The binder covers a mostly β-strand surface of an Hsp20/alpha crystallin family protein, where hydrophobic side chains lie among polar and charged ones next to a short helical segment. The binder is a nanobody, and residues are numbered sequentially along each chain rather than by an antibody scheme. All structures and binding outcomes here are computed predictions, not measurements.

Target sequence: MQEKPKQLLVLFAAAPARQEVHWRPPVDVYRTPDGWLLKFELAGVRLEDISIHRQGGRVTVSGVRRDWVLEEGYHHHLMEIAYSRFERTVELPWDPGDVNIGVEYRDGILLIRLSEMRIRG

Starting nanobody: QVQLVESGGGLVQPGGSLRLSCAASGFSISGYSIGWYRQAPGKQRELVARFFPGIGALYADSVKGRFTISGDNAKNTVYLQMNSLKPEDTAVYYCNAKRAPVGGNTRAPSYWGQGTQVTVSS

Co-folded model of the target and the binder:
Amino acid sequence: MQEKPKQLLVLFAAAPARQEVHWRPPVDVYRTPDGWLLKFELAGVRLEDISIHRQGGRVTVSGVRRDWVLEEGYHHHLMEIAYSRFERTVELPWDPGDVNIGVEYRDGILLIRLSEMRIRG
Amino acid sequence: QVQLVESGGGLVQPGGSLRLSCAASGFSISGYSIGWYRQAPGKQRELVARFFPGIGALYADSVKGRFTISGDNAKNTVYLQMNSLKPEDTAVYYCNAKRAPVGGNTRAPSYWGQGTQVTVSS
């Protein structure tokens, strides 16, 4: 052994299989009387770390959730909260076209409201 | 040659208003998210507001309802309207442009202006 396994290590590589995977924020999507409301749960995400992008009927929210509590010397006993990069894309059933968009972030909840322009028929 | 230039800072009394401008050259603001940050002496730089093209803006809790960010694509300029100013708003204000998305694995160019001083004092 040393056998390096012929597998070369595929193996250890590093396969940093234990690398932080992207956290996938939960989202609720509402069909409202005049459009859509997207509600992302981003507890612990700082405002400056939120990015929002829209292309047609796809809305993507991305960023990073940083752990500000962790200090040197702490022993990890139970770790369930993901502190990593995140990305969540919502695909609406159709592209709503020209809409008025409102955005708000409060208490770890990001709201993106898309409202139809009635005049545009 | 990419450049961001802030202007509009100054001395103002509590309760007063100022409008900051961030003029961009060398790129179109429509392709970038534009943020206003501020840094008071002895403090860390903090985000005040960020504008996402075609979407809207997010505000820090400390300025919600008092500050409004807006853009003028024709002038390639982003504005920060600051109302009901308080002494704790005193800082150097910087604009920042980032191409979205900037999370994850993508390195995105980021540009900073030189800053404009806002002083709120009676």

At the start, CDR2 supplies most of the interface. Binder F52 rests on target I50, S51 and I52, binder I55 on target I52, H53 and R54, and binder L58 on target L47, I50, V103, E104 and L110. In the framework, binder L47 lies against target L47 and E48, and binder K64 hydrogen-bonds to the backbone of target Y105. Below, residues belong to the binder unless assigned to the target, and the starting nanobody serves as the first lead.

## Design 1

F52V, G54F and Y59H in CDR2 are combined with G104N in CDR3. F52 lies along target I50 to I52, while G54, Y59 and G104 only graze target I101, L47 and G63, respectively. Seemingly, the variant's predicted affinity is far lower than that of the current lead. It has no reliable placement on the target. Losing the F52 ring could remove important packing, but the four swaps cannot be separated.

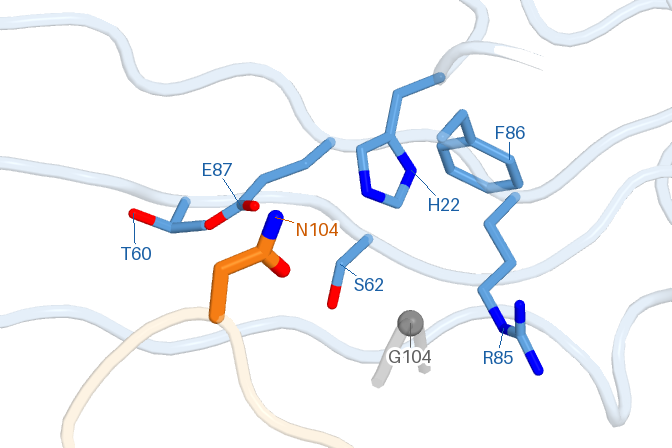
G104N laid onto the earlier pose, with the old residue gray, the new one orange, and target residues including S62, R85 and E87 blue. Here and below, any dashes link polar atoms that lie close in one sampled model; the discussion ignores those that don't recur across predictions.

## Design 2

L58F accompanies the CDR3 swaps P101I, V102G and G103E. L58 sits among target L47, I50, V103 and L110, P101 brushes target S62, and the other two have no lasting contact. Predicted affinity goes down sharply. No bound arrangement is dependable. Phenylalanine may be too bulky for the leucine's site, or three consecutive swaps may reshape CDR3.

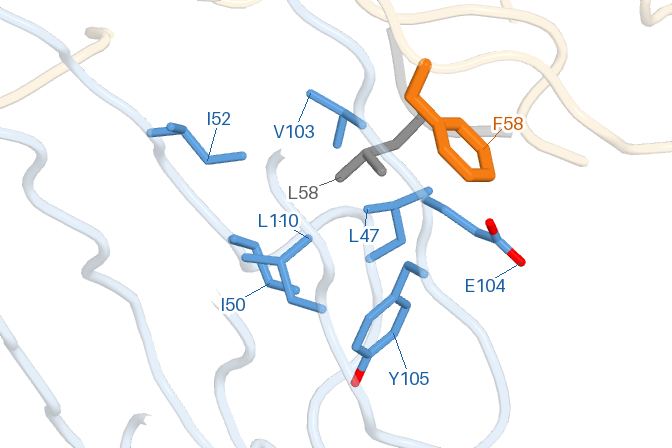
L58F among target L47, I50, V103 and L110.

## Design 3

Y59F removes a hydroxyl from a residue that grazes target L47, and G104I adds a branched side chain near target G63. The modeled pair appears to enhance binding, and this design becomes the current lead. F59 keeps the same light contact, and I104 just reaches target R18. Such slight contacts do not explain the gain or show which swap supplies it.

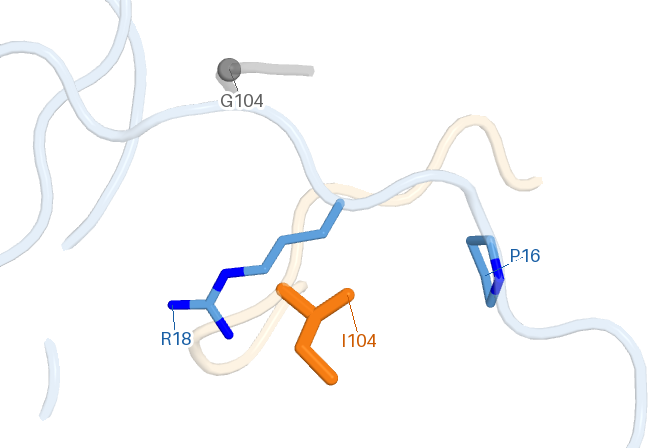
G104I near target P16 and R18, with the old binder laid onto the new pose.

## Design 4

I55A trims a CDR2 side chain that rests on target I52 and H53. Its predicted affinity seems higher than the current lead's, and the swap is carried forward. Alanine still meets both residues, and the backbone of neighboring G54 gains a hydrogen bond to target R54. Meanwhile, F52 loses contact with target I50, and L58 with target E104 and Y105. The smaller side chain probably lets the loop settle against the target strand in a way that outweighs those losses.

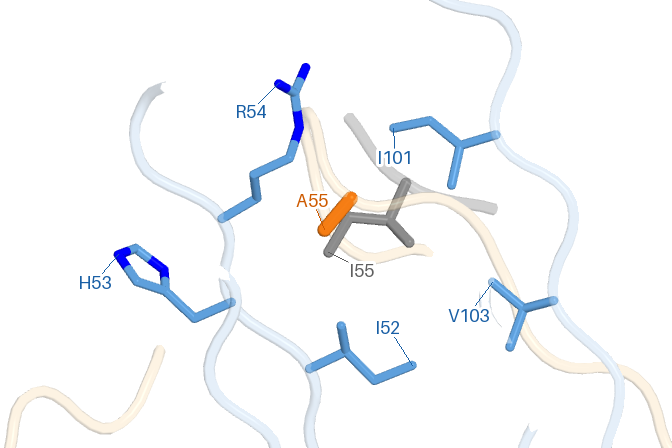
I55A beside target I52, H53 and R54.

## Design 5

G56L and G103R give two glycines large side chains. G56 lightly touches target I101 and V103, while binder G103 has no regular partner. Predicted affinity falls steeply. The binder finds no convincing position, possibly because the CDR2 turn lacks room for leucine or needs glycine's backbone freedom, although the arginine may also contribute.

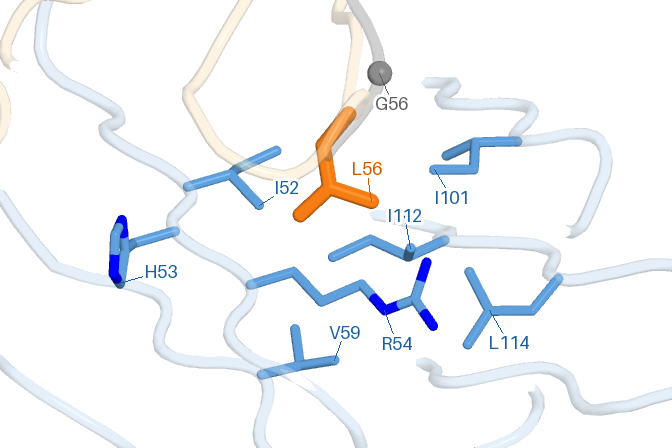
G56L with target I52, V59, I101 and I112.

## Design 6

F52Y adds a hydroxyl to the ring lying on target S51 and I52, and N105T changes a CDR3 residue with no stable contact. As modeled, the pair appears to impair binding. Y52 keeps its packing and hydrogen-bonds to the backbone of target I50, while T105 grazes target R85. The binder also shifts, bringing L58 onto target L110 and taking A55 off target H53. The new bond may not repay the cost of accommodating a polar group, though neither swap is tested alone.

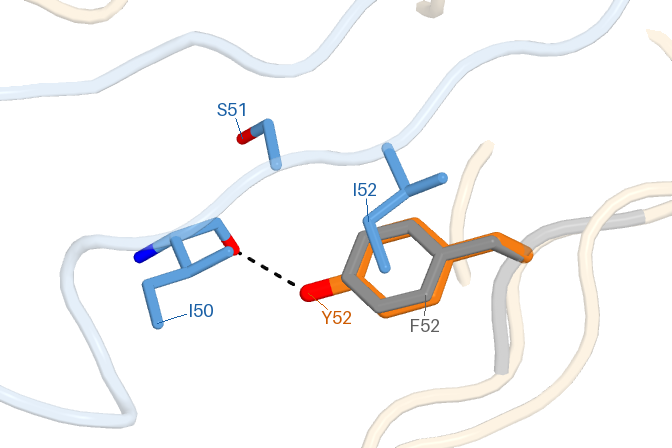
F52Y at target I50, S51 and I52, with the old binder laid onto the new pose.

## Design 7

F52M and N105F revisit the same positions, the first against target S51 and I52 and the second without a steady partner. The variant's computed affinity is seemingly much lower than the current lead's. No trustworthy complex emerges. Flexible methionine may be a poor substitute for a flat ring against the strand, but an effect of F105 cannot be excluded.

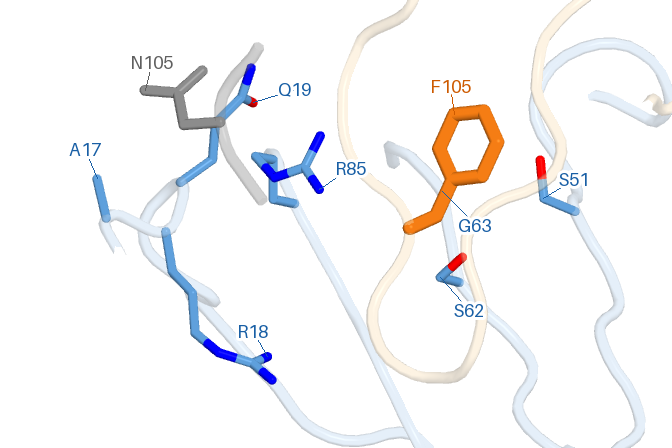
N105F laid onto the earlier pose, near target R18, Q19, S62 and R85.

## Design 8

K98R exchanges one positive side chain for another in CDR3, where the lysine makes no persistent contact. Predicted affinity goes up, and R98 joins the current lead. The arginine hydrogen-bonds to the backbone of target E48 and I50, and also to target S51. With the charge unchanged, the likely advantage is the reach and shape of the guanidinium group, which can donate bonds to several oxygens along the strand.

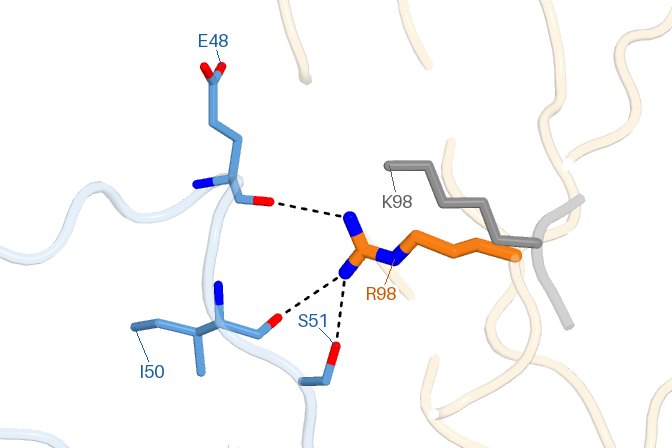
K98R with target E48, I50 and S51.

## Design 9

L58E is paired with A100T. L58 nestles against target L47, I50 and V103, and A100 skims target H53. The modeled swaps appear to impair binding severely. The contacts cannot be read with confidence, but burying a carboxylate among hydrophobic side chains is costly, which makes L58E the likelier cause.

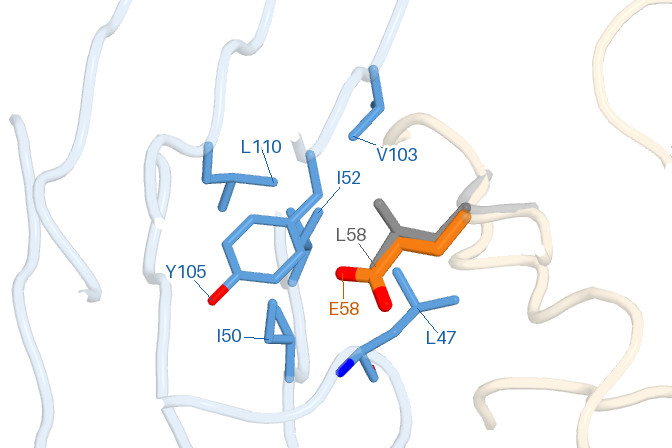
L58E laid onto the earlier pose, among target L47, I50 and V103.

## Design 10

G56P alone replaces the CDR2 glycine that borders target I101 and V103. Seemingly, predicted affinity is far below that of the current lead. The variant has no well-defined binding position. Proline restricts the backbone and removes its amide hydrogen, so this result, like design 5, suggests that the turn depends on glycine's flexibility or small size.

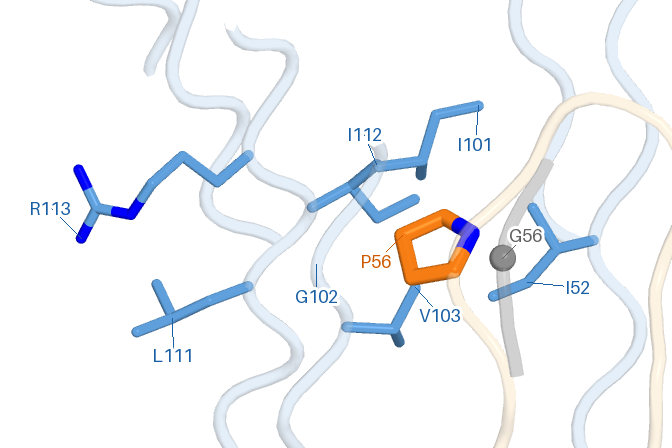
G56P laid onto the earlier pose, near target I52, I101 and V103.

## Design 11

F52Y returns, now with A55G. F52 covers target S51 and I52, and the A55 methyl group meets target I52 and H53. Predicted affinity goes down by a wide margin. No reliable interface remains to inspect. Glycine may give up useful packing and loosen the loop, adding to any cost of the tyrosine.

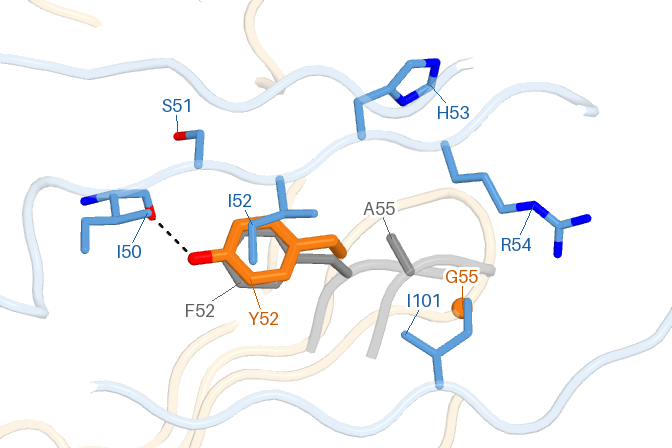
F52Y and A55G along target I50 to R54.

## Design 12

L58H places a polar ring where leucine contacts target L47, I50 and V103. In the model, this single swap appears to weaken binding greatly. H58 still meets target L47 and V103, and both it and A57 hydrogen-bond to the backbone of target V103. However, the binder shifts, its own L47 leaves target L47 and E48, and F52 leaves target S51. The added bonds apparently cannot replace leucine's hydrophobic fit.

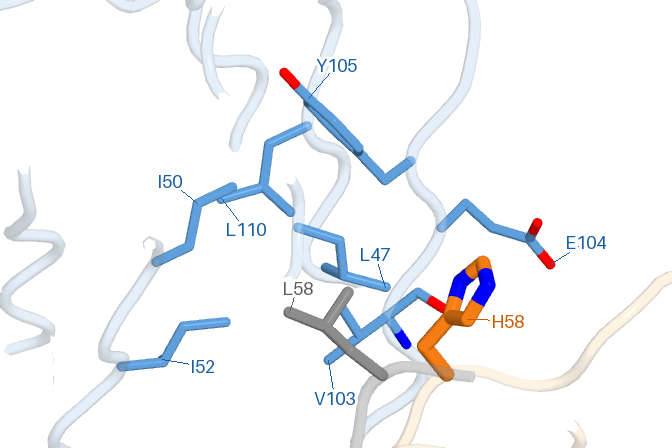
L58H with target L47, I50, V103 and Y105.

## Design 13

G54D adds a short acidic side chain to a residue whose backbone bonds to target R54. Its predicted affinity seems about the same as the current lead's, and the swap is not kept. The backbone bond persists, but no salt bridge forms. The position evidently accepts a side chain, although aspartate may be too short to pair with the arginine.

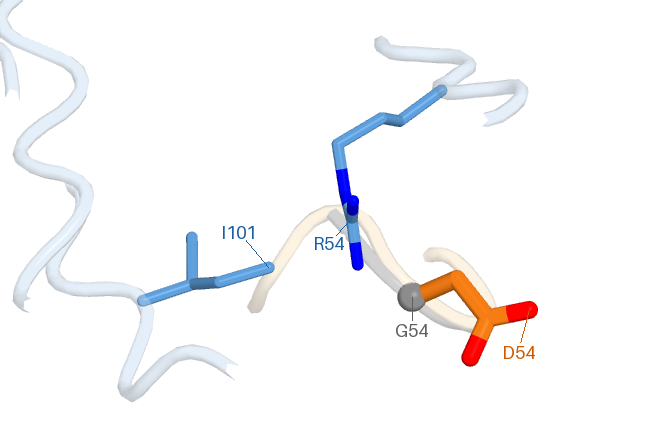
G54D near target R54 and I101.

## Design 14

G54T, A55V and A57V enlarge three CDR2 residues, alongside G103R. The backbones of G54 and G103 bond to target R54 and E87, respectively, A55 rests on target I52 and H53, and A57 grazes target V103. Predicted affinity drops heavily. T54 bonds to the backbone of target R54, V55 extends its packing to that residue, and R103 loses the bond to target E87. The F52 and L58 contacts shed in design 4 return, so more contact need not mean a better fit. Branched side chains may undo the loop's earlier settling, but no single swap is isolated.

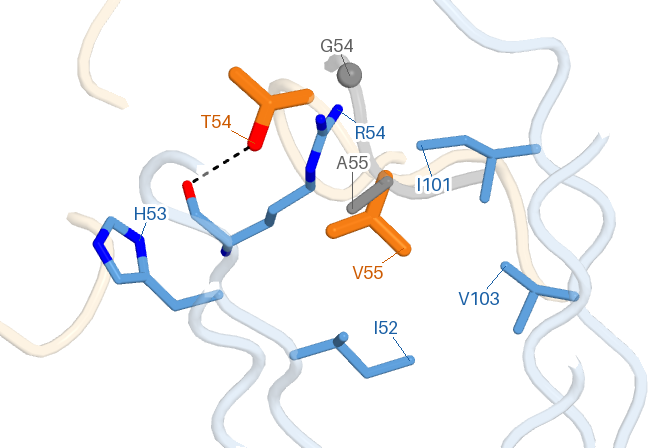
A55V and G54T beside target I52, H53 and R54.

## Design 15

This design combines F59Y, R98I, G103Q and I104M. R98 bonds to target E48, I50 and S51, and the G103 backbone to target E87. F59 brushes target L47, and I104 has no steady contact. The modeled combination appears to impair binding. I98 and Q103 both disengage, while Y59 remains near target L47 and M104 only grazes target G63 and R85. The lost hydrogen bonds are the most plausible cause.

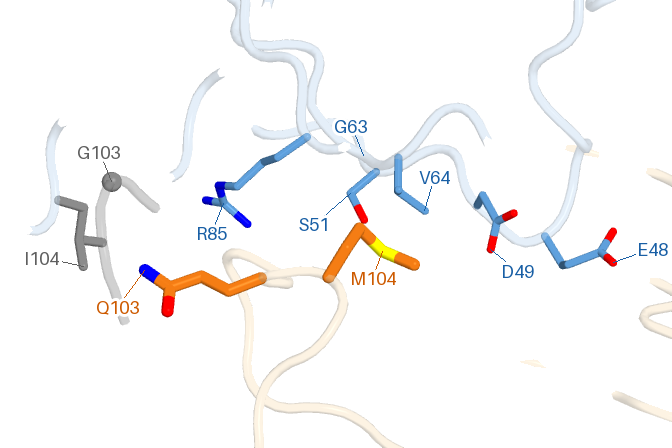
I104M and G103Q near target S51, G63 and R85, with the old binder laid onto the new pose.

## Design 16

G54E comes with A100N, G103P and R107N. G54 and G103 make backbone bonds to target R54 and E87, respectively, A100 skims target H53, and R107 has no regular partner. Computed affinity is seemingly higher than the current lead's, and all four swaps are carried forward. E54 keeps its backbone bond and adds a salt bridge to target R54, while N100 bonds to the backbone of target I52. P103 trades its bond for a light touch on target R85, and N107 stays unengaged. Glutamate's longer reach than aspartate and the new asparagine bond may both help, but the credit belongs to the group.

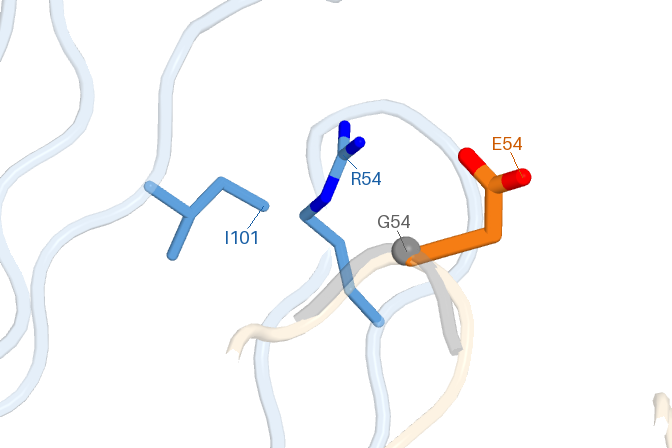
G54E with target R54 and I101.

## Design 17

R98N shortens the side chain that bonds to target E48, I50 and S51, and V102D adds a charge where the backbone bonds to target R85. Predicted affinity goes down. N98 has no stable contact, and D102 merely brushes target S62 and S51. Binder R50 takes over bonding to the backbone of target E48 and I50, apparently without making up for the combined losses.

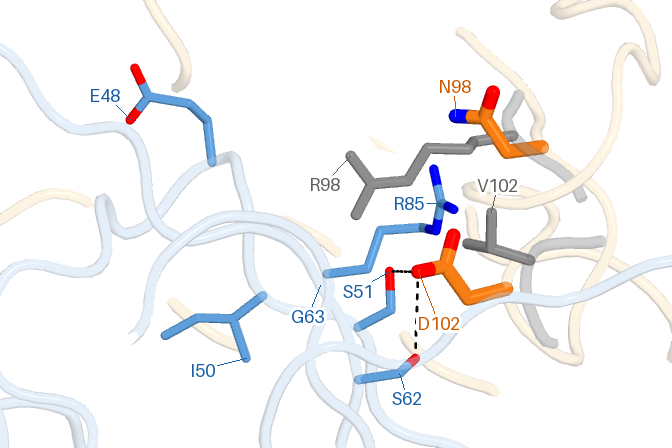
R98N and V102D with target E48, I50, S51 and R85.

## Design 18

I104V removes one carbon from a side chain that lightly touches target E20 and R85. The modeled swap appears to leave binding essentially unaffected, and the current lead stands. V104 forms a backbone-to-backbone hydrogen bond with target Q19. This peripheral position probably makes little distinction between two similar branched residues.

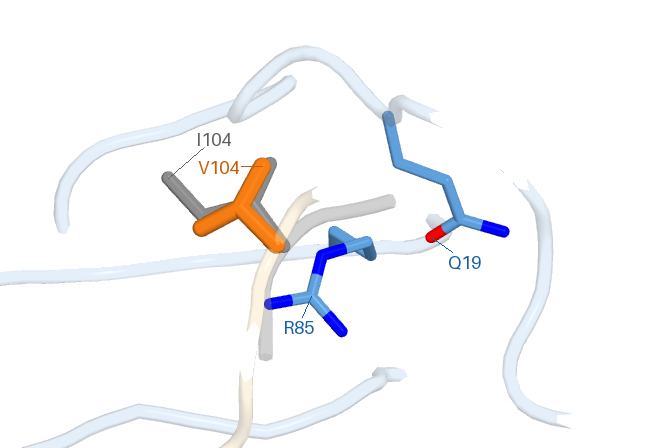
I104V near target Q19 and R85, with the old binder laid onto the new pose.

## The final design

Design 16 is the best overall, with far stronger predicted binding than the start and a confidently modeled interface. It carries G54E, I55A and Y59F in CDR2, and K98R, A100N, G103P, G104I and R107N in CDR3.

Final sequence: QVQLVESGGGLVQPGGSLRLSCAASGFSISGYSIGWYRQAPGKQRELVARFFPEAGALFADSVKGRFTISGDNAKNTVYLQMNSLKPEDTAVYYCNARRNPVPINTNAPSYWGQGTQVTVSS

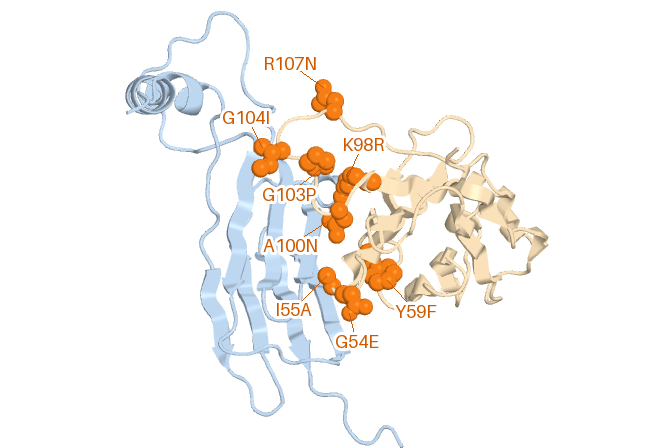
The final complex, with the target pale blue, the binder pale orange, and side chains that differ from the start as orange spheres.

## What the target wants from a binder

The predictions favor close hydrophobic packing flanked by polar bonds along the target strand from I50 to R54. The packing calls for leucine at binder position 58 against target L47, I50 and V103, phenylalanine at 52 over target S51 and I52, and a small alanine at 55 against target I52 and H53. Binder L47 and P101 extend this surface, and glycine is preferred at 56.

Among polar contacts, the clearest preference is arginine at binder position 98, reaching target E48, I50 and S51. Glutamate at 54 facing target R54 and asparagine at 100 facing the backbone of target I52 are also favored, though only as part of a combined change. The binder's V102 backbone adds a bond to target R85.

The predictions argue against a polar residue at binder position 58 and proline at 56. With less certainty, because the evidence comes from combined swaps, they also disfavor replacing F52, enlarging G56 or L58, reducing A55 to glycine, and shortening R98. New hydrogen bonds appear most useful when they leave the hydrophobic packing in place.